# Fitting a nanobody to Arabidopsis RRP4

This site on the exosome complex component RRP4 homolog of Arabidopsis thaliana mixes charged side chains with nonpolar ones across helices, strands and loops. A binder must cover the greasy parts while giving the polar groups either partners or access to water.

Target sequence: MVMRKLQLPLSQTQKVRFERAIERLQSLSSSANSDASVIVTDSIPVNHDDAFLKGHGTSEVDGELLATVCGVVERVDKLVYVRTLRARYKPEVGDIVVGRVIEVAQKRWRVELNFNQDGVLMLSSMNMPDGIQRRRTSVDELNMRNIFVEHDVVCAEVRNFQHDGSLQLQARSQKYGKLEKGQLLKVDPYLVKRSKHHFHYVESLGIDLIIGCNGFIWVGEHVEVRDPMAIDDQKDEEMISSSSTGKEQSHIPLETRQTICRIGNAIRVLSNLGFTVTLEVIMETVNLSNSKNIDIHDMLGSEFHVVVAENEAERRRTKRKK

Starting nanobody: QVQLVESGGGLVQAGGSLRLSCAASGRTFSYYGMAWFRRAPGKEREFVAAITWSGDSTFYTDSVKGRFTISRDHAKNTVSLQMNSLRPEDTAVYYCAAQPYWLETYSEYDYWGQGTRVTVSA

Co-folded model of the target and the binder:
């Protein structure tokens, strides 16, 4: 069982409930992105009345066919095999990614993205923090640590592949750049689908969610972008000052921090269960935790994993019947 | 509310070792980033070490890197600071601090212990 491999203790009733939910998910048609996904030691259902051939990533133990690698179960005639999903990111030009700065180098930053090589963000490939940039100067080169330092979390776009195997990034829009006062969550890249929308604003909660194509996900306090084209400010100084925040306040309200952590834990639970991570599924999981009156700390416990698996099975059943 | 109680301070010779402990009590659903700070006589309180609630990441001020190790035990709801190769300049009152609902680059701590005194004699 996935839960035992994650070293989550299950009571006997929780084990039965979880196994029923997984069996139900396996029997449903694939309207979902990863319902055939498995991890090592997952049982792969087969019809024991028919002959089958064991392919790559499978092994038979005690009459059960088990996955020996992580991936997607595929069936071709009698052959059952697991198509390995890469644990590492497979980049495409234009991908929105989230990464962690690992080195401040001359004229560039190196960024961890869960790729074979680091991402590289050139000083010339980003908007400067002051917004006044045409060309990068030697002063800008000396002040690179004022922009990003090691361990900073950044959002960027894949621009190109370098000939040395590294991935060239760019951050020339105000939606890219340093991410602060939130959580970075790392899920396997196959749990994230490329879509038209990777930047999400959850308005009811005041939260930004960035789902990187590399499986790195950011959850943070919503950051309002000041409109640089707002020149209509004759008598609006009081309105502008009332909308200007954060100048003297570094403190984040406890409620906002709780919300960020709850969303982060929802993502962690979905990742542990191997479910595709989308805004819809994340928020359903958050709502489920609230409706079940589950404390943020308890979300990583065995019961909530079972509850989420049960809910996903029901969600897919309902969606299929429509 | 969270309450933090430090222990393990005392007098030690230079080059010796001490292990500080901080026991946290309160709400069970809190995600505490934990840190140690210290205040030497006549000086401002300074950061020493921090650990994320998961234990995956640790942070140290430069003057203690390689000598001090922060760790935590979720079962006992404690955080510890192993201090090796102690120097007289490590003499201070050491404070445990907690940030519930930990966030990246958020360095404010909401809960503080009363402190435990560490004296390192030459």
């Amino acid at each position: 069982m996935v839960m035992r491999k994650l070293q989550l203790p299950l009571s006997q009733t929780q084990k039965v409930r979880f196994e029923r939910a997984i069996e139900r998910l396996q029997s449903l048609s694939s309207s979902a992105n990863s319902d055939a996904s498995v991890i090592v030691t997952d049982s792969i259902p087969v019809n024991h009345d028919d002959a089958f051939l064991k392919g790559h990533g499978t092994s038979e133990v005690d009459g059960e066919l088990l996955a020996t690698v992580c991936g997607v179960v595929e069936r071709v005639d009698k052959l059952v095999y697991v198509r390995t999903l890469r644990a590492r990111y497979k980049p495409e030009v234009g991908d929105i990614v989230v990464g962690r700065v690992i080195e401040v180098a001359q004229k560039r930053w190196r960024v961890e993205l869960n790729f074979n090589q680091d991402g590289v963000l050139m000083l010339s490939s980003m908007n400067m923090p002051d917004g006044i940039q045409r060309r990068r100067t030697s002063v800008d080169e000396l002040n690179m640590r004022n922009i990003f330092v090691e361990h900073d979390v950044v959002c960027a776009e894949v621009r190109n592949f370098q000939h040395d195997g590294s991935l060239q990034l760019q951050a020339r829009s105000q939606k890219y750049g340093k991410l602060e006062k939130g959580q970075l969550l790392k899920v396997d890249p196959y749990l994230v689908k490329r879509s038209k929308h990777h930047f999400h604003y959850v308005e009811s909660l005041g939260i930004d969610l960035i789902i990187g194509c590399n499986g790195f996900i950011w959850v943070g306090e919503h950051v309002e972008v000041r409109d640089p084209m707002a020149i209509d400010d004759q008598k609006d100084e009081e309105m502008i000052s009332s909308s200007s925040t954060g100048k003297e306040q570094s403190h984040i309200p406890l409620e906002t921090r709780q919300t960020i952590c709850r969303i982060g834990n929802a993502i962690r639970v979905l990742s542990n269960l191997g479910f595709t991570v989308t805004l819809e599924v994340i928020m359903e999981t958050v709502n489920l935790s609230n409706s079940k009156n589950i404390d943020i700390h308890d979300m990583l416990g065995s019961e909530f994993h079972v509850v989420v698996a049960e809910n996903e099975a029901e969600r897919r059943r309902t969606k299929r019947k429509k | 509310q969270v309450q933090l109680v430090e222990s393990g301070g005392g007098l030690v010779q230079a080059g010796g070792s001490l292990r500080l402990s901080c026991a946290a009590s309160g709400r069970t659903f809190s995600y505490y980033g934990m840190a140690w700070f210290r205040r030497a006589p006549g000086k401002e309180r300074e950061f020493v070490a921090a650990i994320t609630w998961s234990g995956d990441s640790t942070f140290y001020t430069d003057s203690v890197k390689g000598r001090f190790t922060i760790s935590r035990d979720h079962a006992k709801n404690t955080v510890s600071l192993q201090m090796n190769s102690l120097r007289p300049e490590d003499t201070a009152v050491y404070y445990c601090a907690a940030q519930p609902y930990w966030l990246e680059t958020y360095s404010e701590y909401d809960y503080w212990g009363q402190g435990t005194r560490v004296t390192v004699s030459a």

All structures and binding outcomes here were computed from modelled interfaces rather than measured. Numbering is sequential along each chain, not by an antibody scheme.

Initially, the binder's CDR3 loop supplied most of the interface. Its Y101 lay along the target helix from L254 to C261, while its P100, L103, Y106 and D110 gathered around target R257. In CDR1, binder Y31 reached target N265, I296 and H297.

## 1. E104F

In the computational screen, E104F was predicted to weaken binding greatly. The glutamate had formed a salt bridge with target R100, rested against W218 and paired its backbone with those of K181 and G182. With phenylalanine there, the binder could not be placed reliably. Losing the charge or adding bulk may have been costly in this sequence context. The starting design remained the running best.

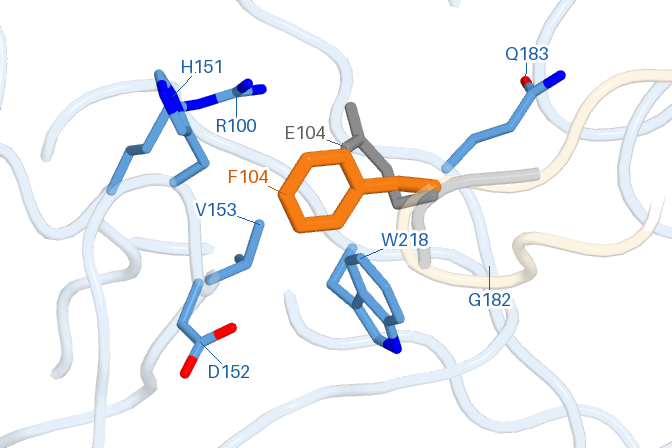
E104F near target R100, V153 and W218, with the old side chain gray, the new one orange and target residues blue. Only one of the repeated predictions is pictured each time, with dashes for its possible hydrogen bonds; the discussion ignores those that don't recur across predictions.

## 2. S57Y, E104F, T105G

The candidate combining S57Y, E104F and T105G was predicted to bind far more strongly than the running best, and replaced it. Binder F104 kept the backbone pairing and settled against target V153, L184 and W218, a nonpolar patch suited to an aromatic ring. Binder Y57, unlike the serine before it, leaned on target R100 and hydrogen-bonded to K186. Binder G105 gave up threonine's hydrogen bond to the target K181 backbone.

Because E104F alone had fared badly, its effect evidently depended on its companions. Glycine may have let the loop seat the ring, or tyrosine may have supplied another anchor.

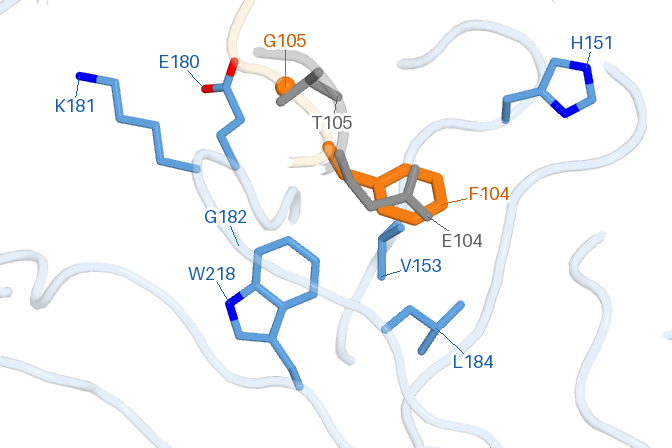
E104F and T105G beside target V153, K181, L184 and W218.

## 3. Y31E, Y57S, F59Y

With Y31E, Y57S and F59Y included, the binder was expected to fall far short of the running best. Binder Y31 had touched target C261 and H297 and hydrogen-bonded to N265 and the I296 backbone. Binder Y57 had covered target R100, and binder F59 had met target H151. The candidate had no dependable placement, perhaps because it shed aromatic rings in separate loops, and was discarded.

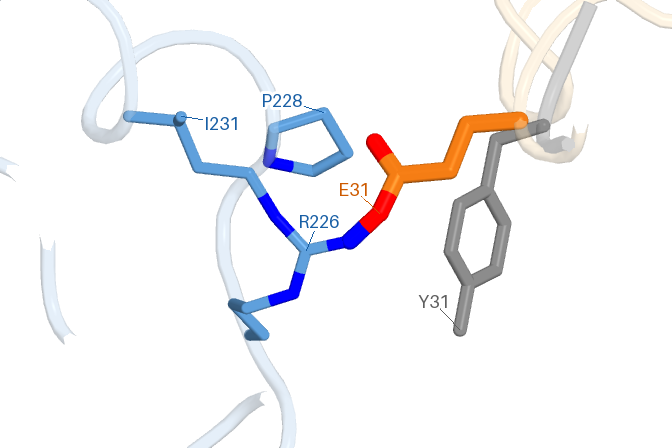
Y31E near target R226, P228 and I231, with the old binder laid onto the new pose.

## 4. R27H, Y57E, Y101I, F104T

When R27H, Y57E, Y101I and F104T were made, predicted binding dropped sharply. Binder H27 lost arginine's salt bridges to target D295 and D298. Binder I101 reached only target R257 and C261, and binder T104 kept the backbone pairing but let go of target V153 and L184. The smaller side chains probably covered too little surface, although binder E57 gained a salt bridge to target R100. The running best stood.

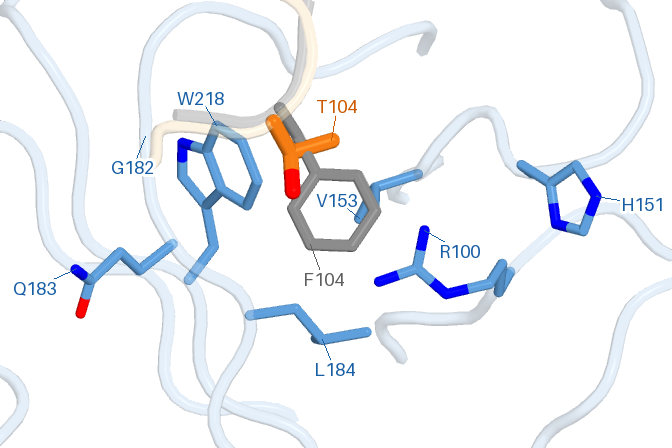
F104T beside target V153, L184 and W218.

## 5. Y57E, F104E, G105D

The screen predicted that Y57E, F104E and G105D would weaken binding severely, so they were dropped. No trustworthy pose emerged to explain this. Plausibly, adjacent acids were unwelcome where binder F104 had covered nonpolar surface and binder G105 had grazed the target's acidic E180.

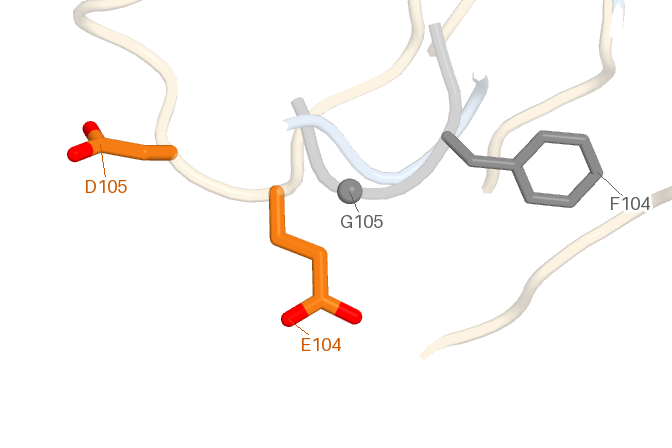
F104E and G105D, with the old binder laid onto the new pose and no target residue close enough to draw.

## 6. Y31D, Y57S

The Y31D and Y57S candidate was modelled as binding much less strongly than the running best, and was set aside. Its position on the target was uncertain. As in candidate 3, the tyrosines that had hydrogen-bonded to target N265 and K186 were both gone. Binder F59 was untouched this time, strengthening the suspicion that replacing this pair with small polar residues was enough to do harm.

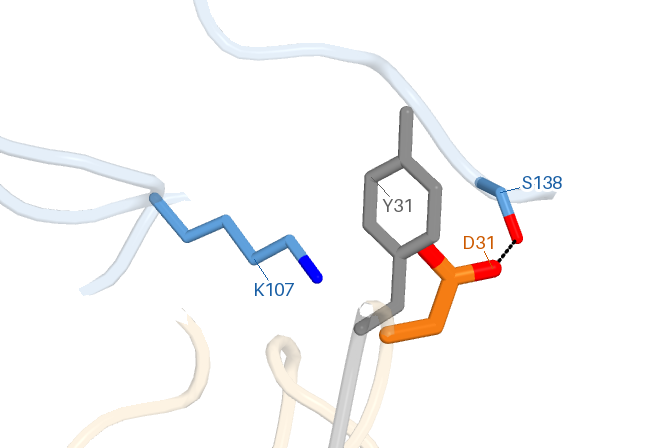
Y31D near target K107 and S138, with the old binder laid onto the new pose.

## 7. Y31N, T58Y, Y101D, L103S

Carrying Y31N, T58Y, Y101D and L103S, the binder was predicted to underperform the running best by a wide margin. Binder Y101 had spanned target L254 to C261, and binder L103 had nestled against target R257 and I260, whereas binder T58 had only brushed target H151. Stripping nonpolar bulk from the interface was a likely cause, but no reliable pose was found and no mutation was isolated. None was kept.

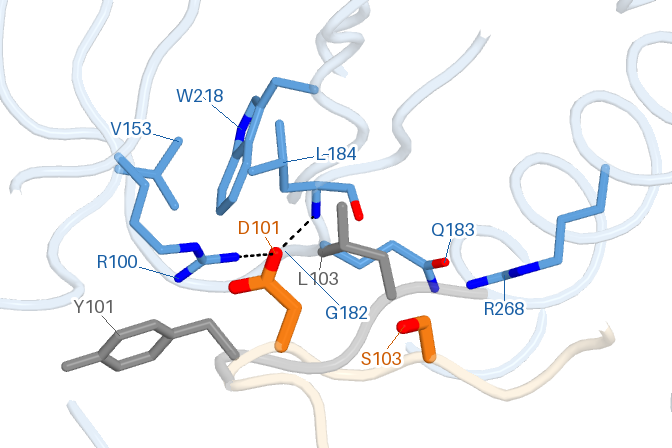
Y101D and L103S near target V153, L184 and W218, with the old binder laid onto the new pose.

## 8. T52S, W53D, Y57E, F59Y

Once T52S, W53D, Y57E and F59Y were made, predicted binding went up, giving a new running best. Binder E57 formed a salt bridge with target R100. However, binder D53 lost tryptophan's contact with target R268, binder Y59 left target H151, and binder position 52 stayed out of steady contact. A more acidic CDR2 may have suited the nearby basic residues, but the contacts explained the gain only partly.

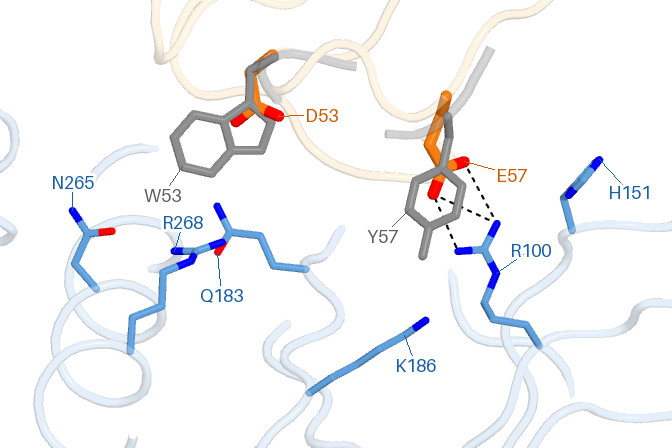
Y57E and W53D with target R100, K186 and R268.

## 9. R27Y, L103W, F104H

In the screen, R27Y, L103W and F104H were predicted to weaken binding greatly. Binder Y27 lost the salt bridge to target D298. Binder W103 reached further than leucine, adding target Q183 and I252, and binder H104 kept phenylalanine's partners. Yet the pose shifted, and binder Y31 lost its hydrogen bonds. The bulky tryptophan may have gained local contact by displacing the rest of the binder. The candidate was rejected.

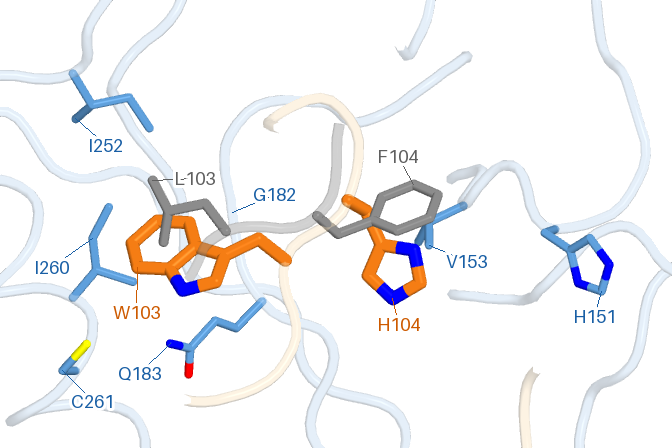
F104H and L103W among target V153, Q183, I252 and I260.

## 10. Y31H, E57Y, Y111S

The candidate with Y31H, E57Y and Y111S was computed to bind about as strongly as the running best, which stayed in place. Binder H31 held only target H297, a narrower footprint than tyrosine's. Binder Y57 traded the salt bridge for contact with target R100 and H151, so gains and losses may have cancelled. Binder position 111 made no lasting contact before or after.

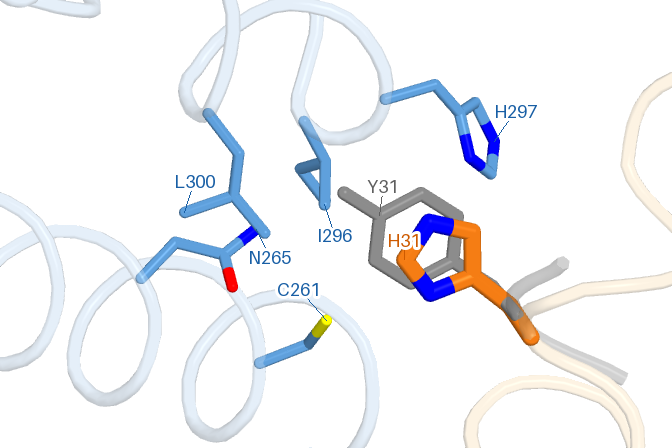
Y31H beside target C261, N265, I296 and H297.

## 11. S30R, E57S, Y111S

With S30R, E57S and Y111S included, the binder was expected to track the running best closely. Binder S57 hydrogen-bonded to target R100 and touched H151, suggesting that the salt bridge was replaceable. Binder positions 30 and 111 remained without steady partners. The mutations were not carried forward.

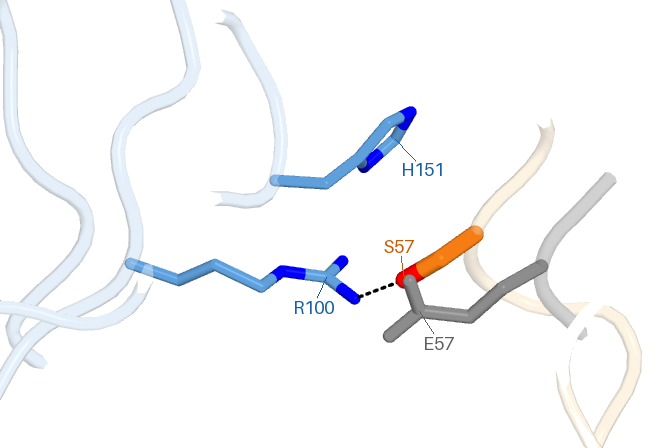
E57S beside target R100 and H151.

## 12. E57H, Y111S

When E57H and Y111S were made, computed binding fell steeply, leaving the running best unchanged. Binder H57 replaced the salt bridge to target R100 with a hydrogen bond, and binder Y31 lost target C261 and N265. Y111S had been tolerated in candidates 10 and 11, which pointed toward histidine. Lost charge alone could not explain it, since tyrosine and serine were also uncharged.

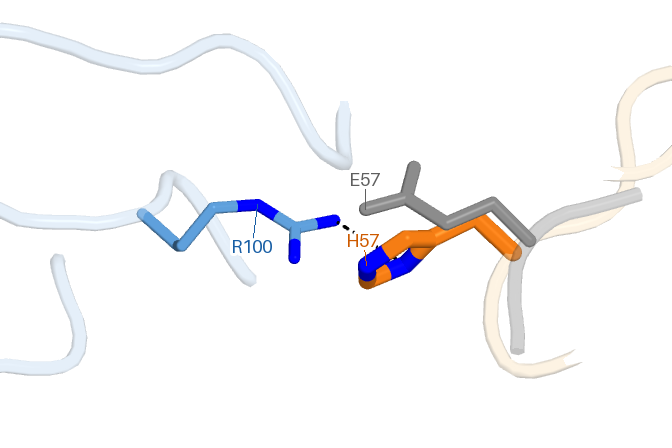
E57H beside target R100.

## 13. E57Y, Y109W, Y111S

The screen predicted that E57Y, Y109W and Y111S would strengthen binding slightly, and this candidate became the running best. In place of the salt bridge, binder Y57 lay against target R100 and H151 and hydrogen-bonded to K186. Binder Y59 met target H151, and binder F104 regained target L184, although binder K65 came near the like-charged target R145. Binder W109 and S111 had no steady target contacts, so any contribution from them went unexplained.

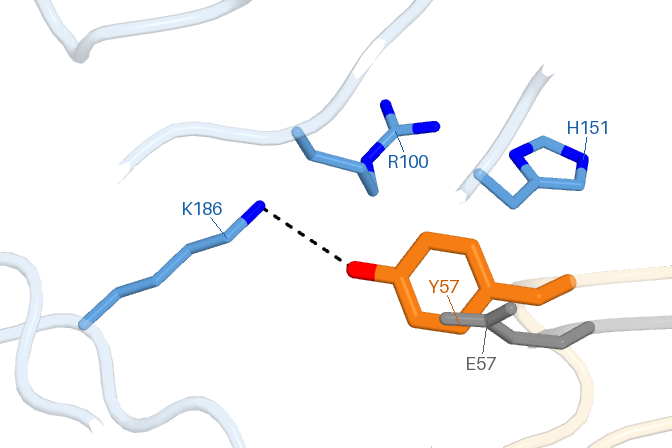
E57Y with target R100, H151 and K186.

## 14. Y101T, L103Y

The Y101T and L103Y candidate was predicted to bind far less strongly than the running best, and was not kept. It could not be positioned with confidence. Threonine was probably too short to replace tyrosine along target L254 to C261, and the new ring may have crowded leucine's place beside target R257 and I260.

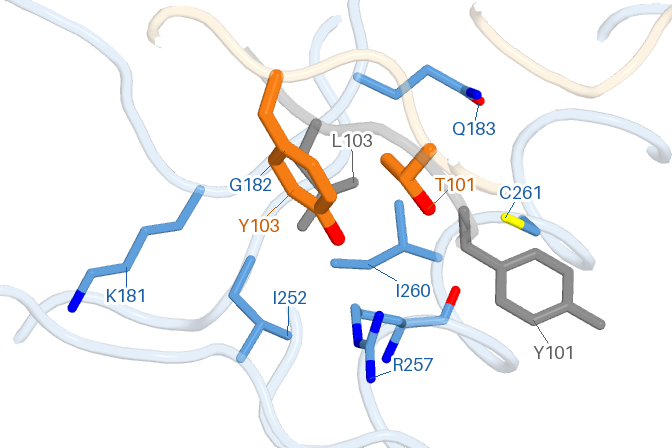
Y101T and L103Y near target K181, R257, I260 and C261.

## The resulting design

Candidate 13 was the overall best, with a confidently modelled interface and far stronger predicted binding than the start. It carried T52S, W53D, S57Y, F59Y, E104F, T105G, Y109W and Y111S.

Final sequence: QVQLVESGGGLVQAGGSLRLSCAASGRTFSYYGMAWFRRAPGKEREFVAAISDSGDYTYYTDSVKGRFTISRDHAKNTVSLQMNSLRPEDTAVYYCAAQPYWLFGYSEWDSWGQGTRVTVSA

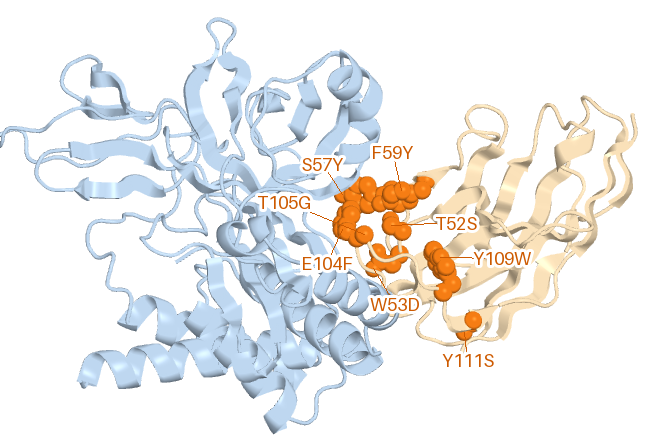
The whole final complex, with the target pale blue, the binder pale orange and side chains that differ from the start as orange spheres.

## What this target wants

The predictions favored a CDR3 with tyrosine at 101 along the target helix, leucine at 103, and P100, Y106 and D110 around target R257. They favored binder F104 against target V153, L184 and W218, though it paid off only when introduced with G105 and Y57.

In CDR1, they favored R27 near the target's acidic D295 and D298, and a hydrogen-bonding ring at 31. Binder position 57 could meet target R100 with tyrosine, glutamate or serine, and tyrosine could also reach target K186.

The predictions disfavored candidates with small polar residues at binder position 31, histidine at 57, shorter side chains at 101, serine or large rings at 103, or polar replacements for F104. These mutations came in groups, so each warning is an inference.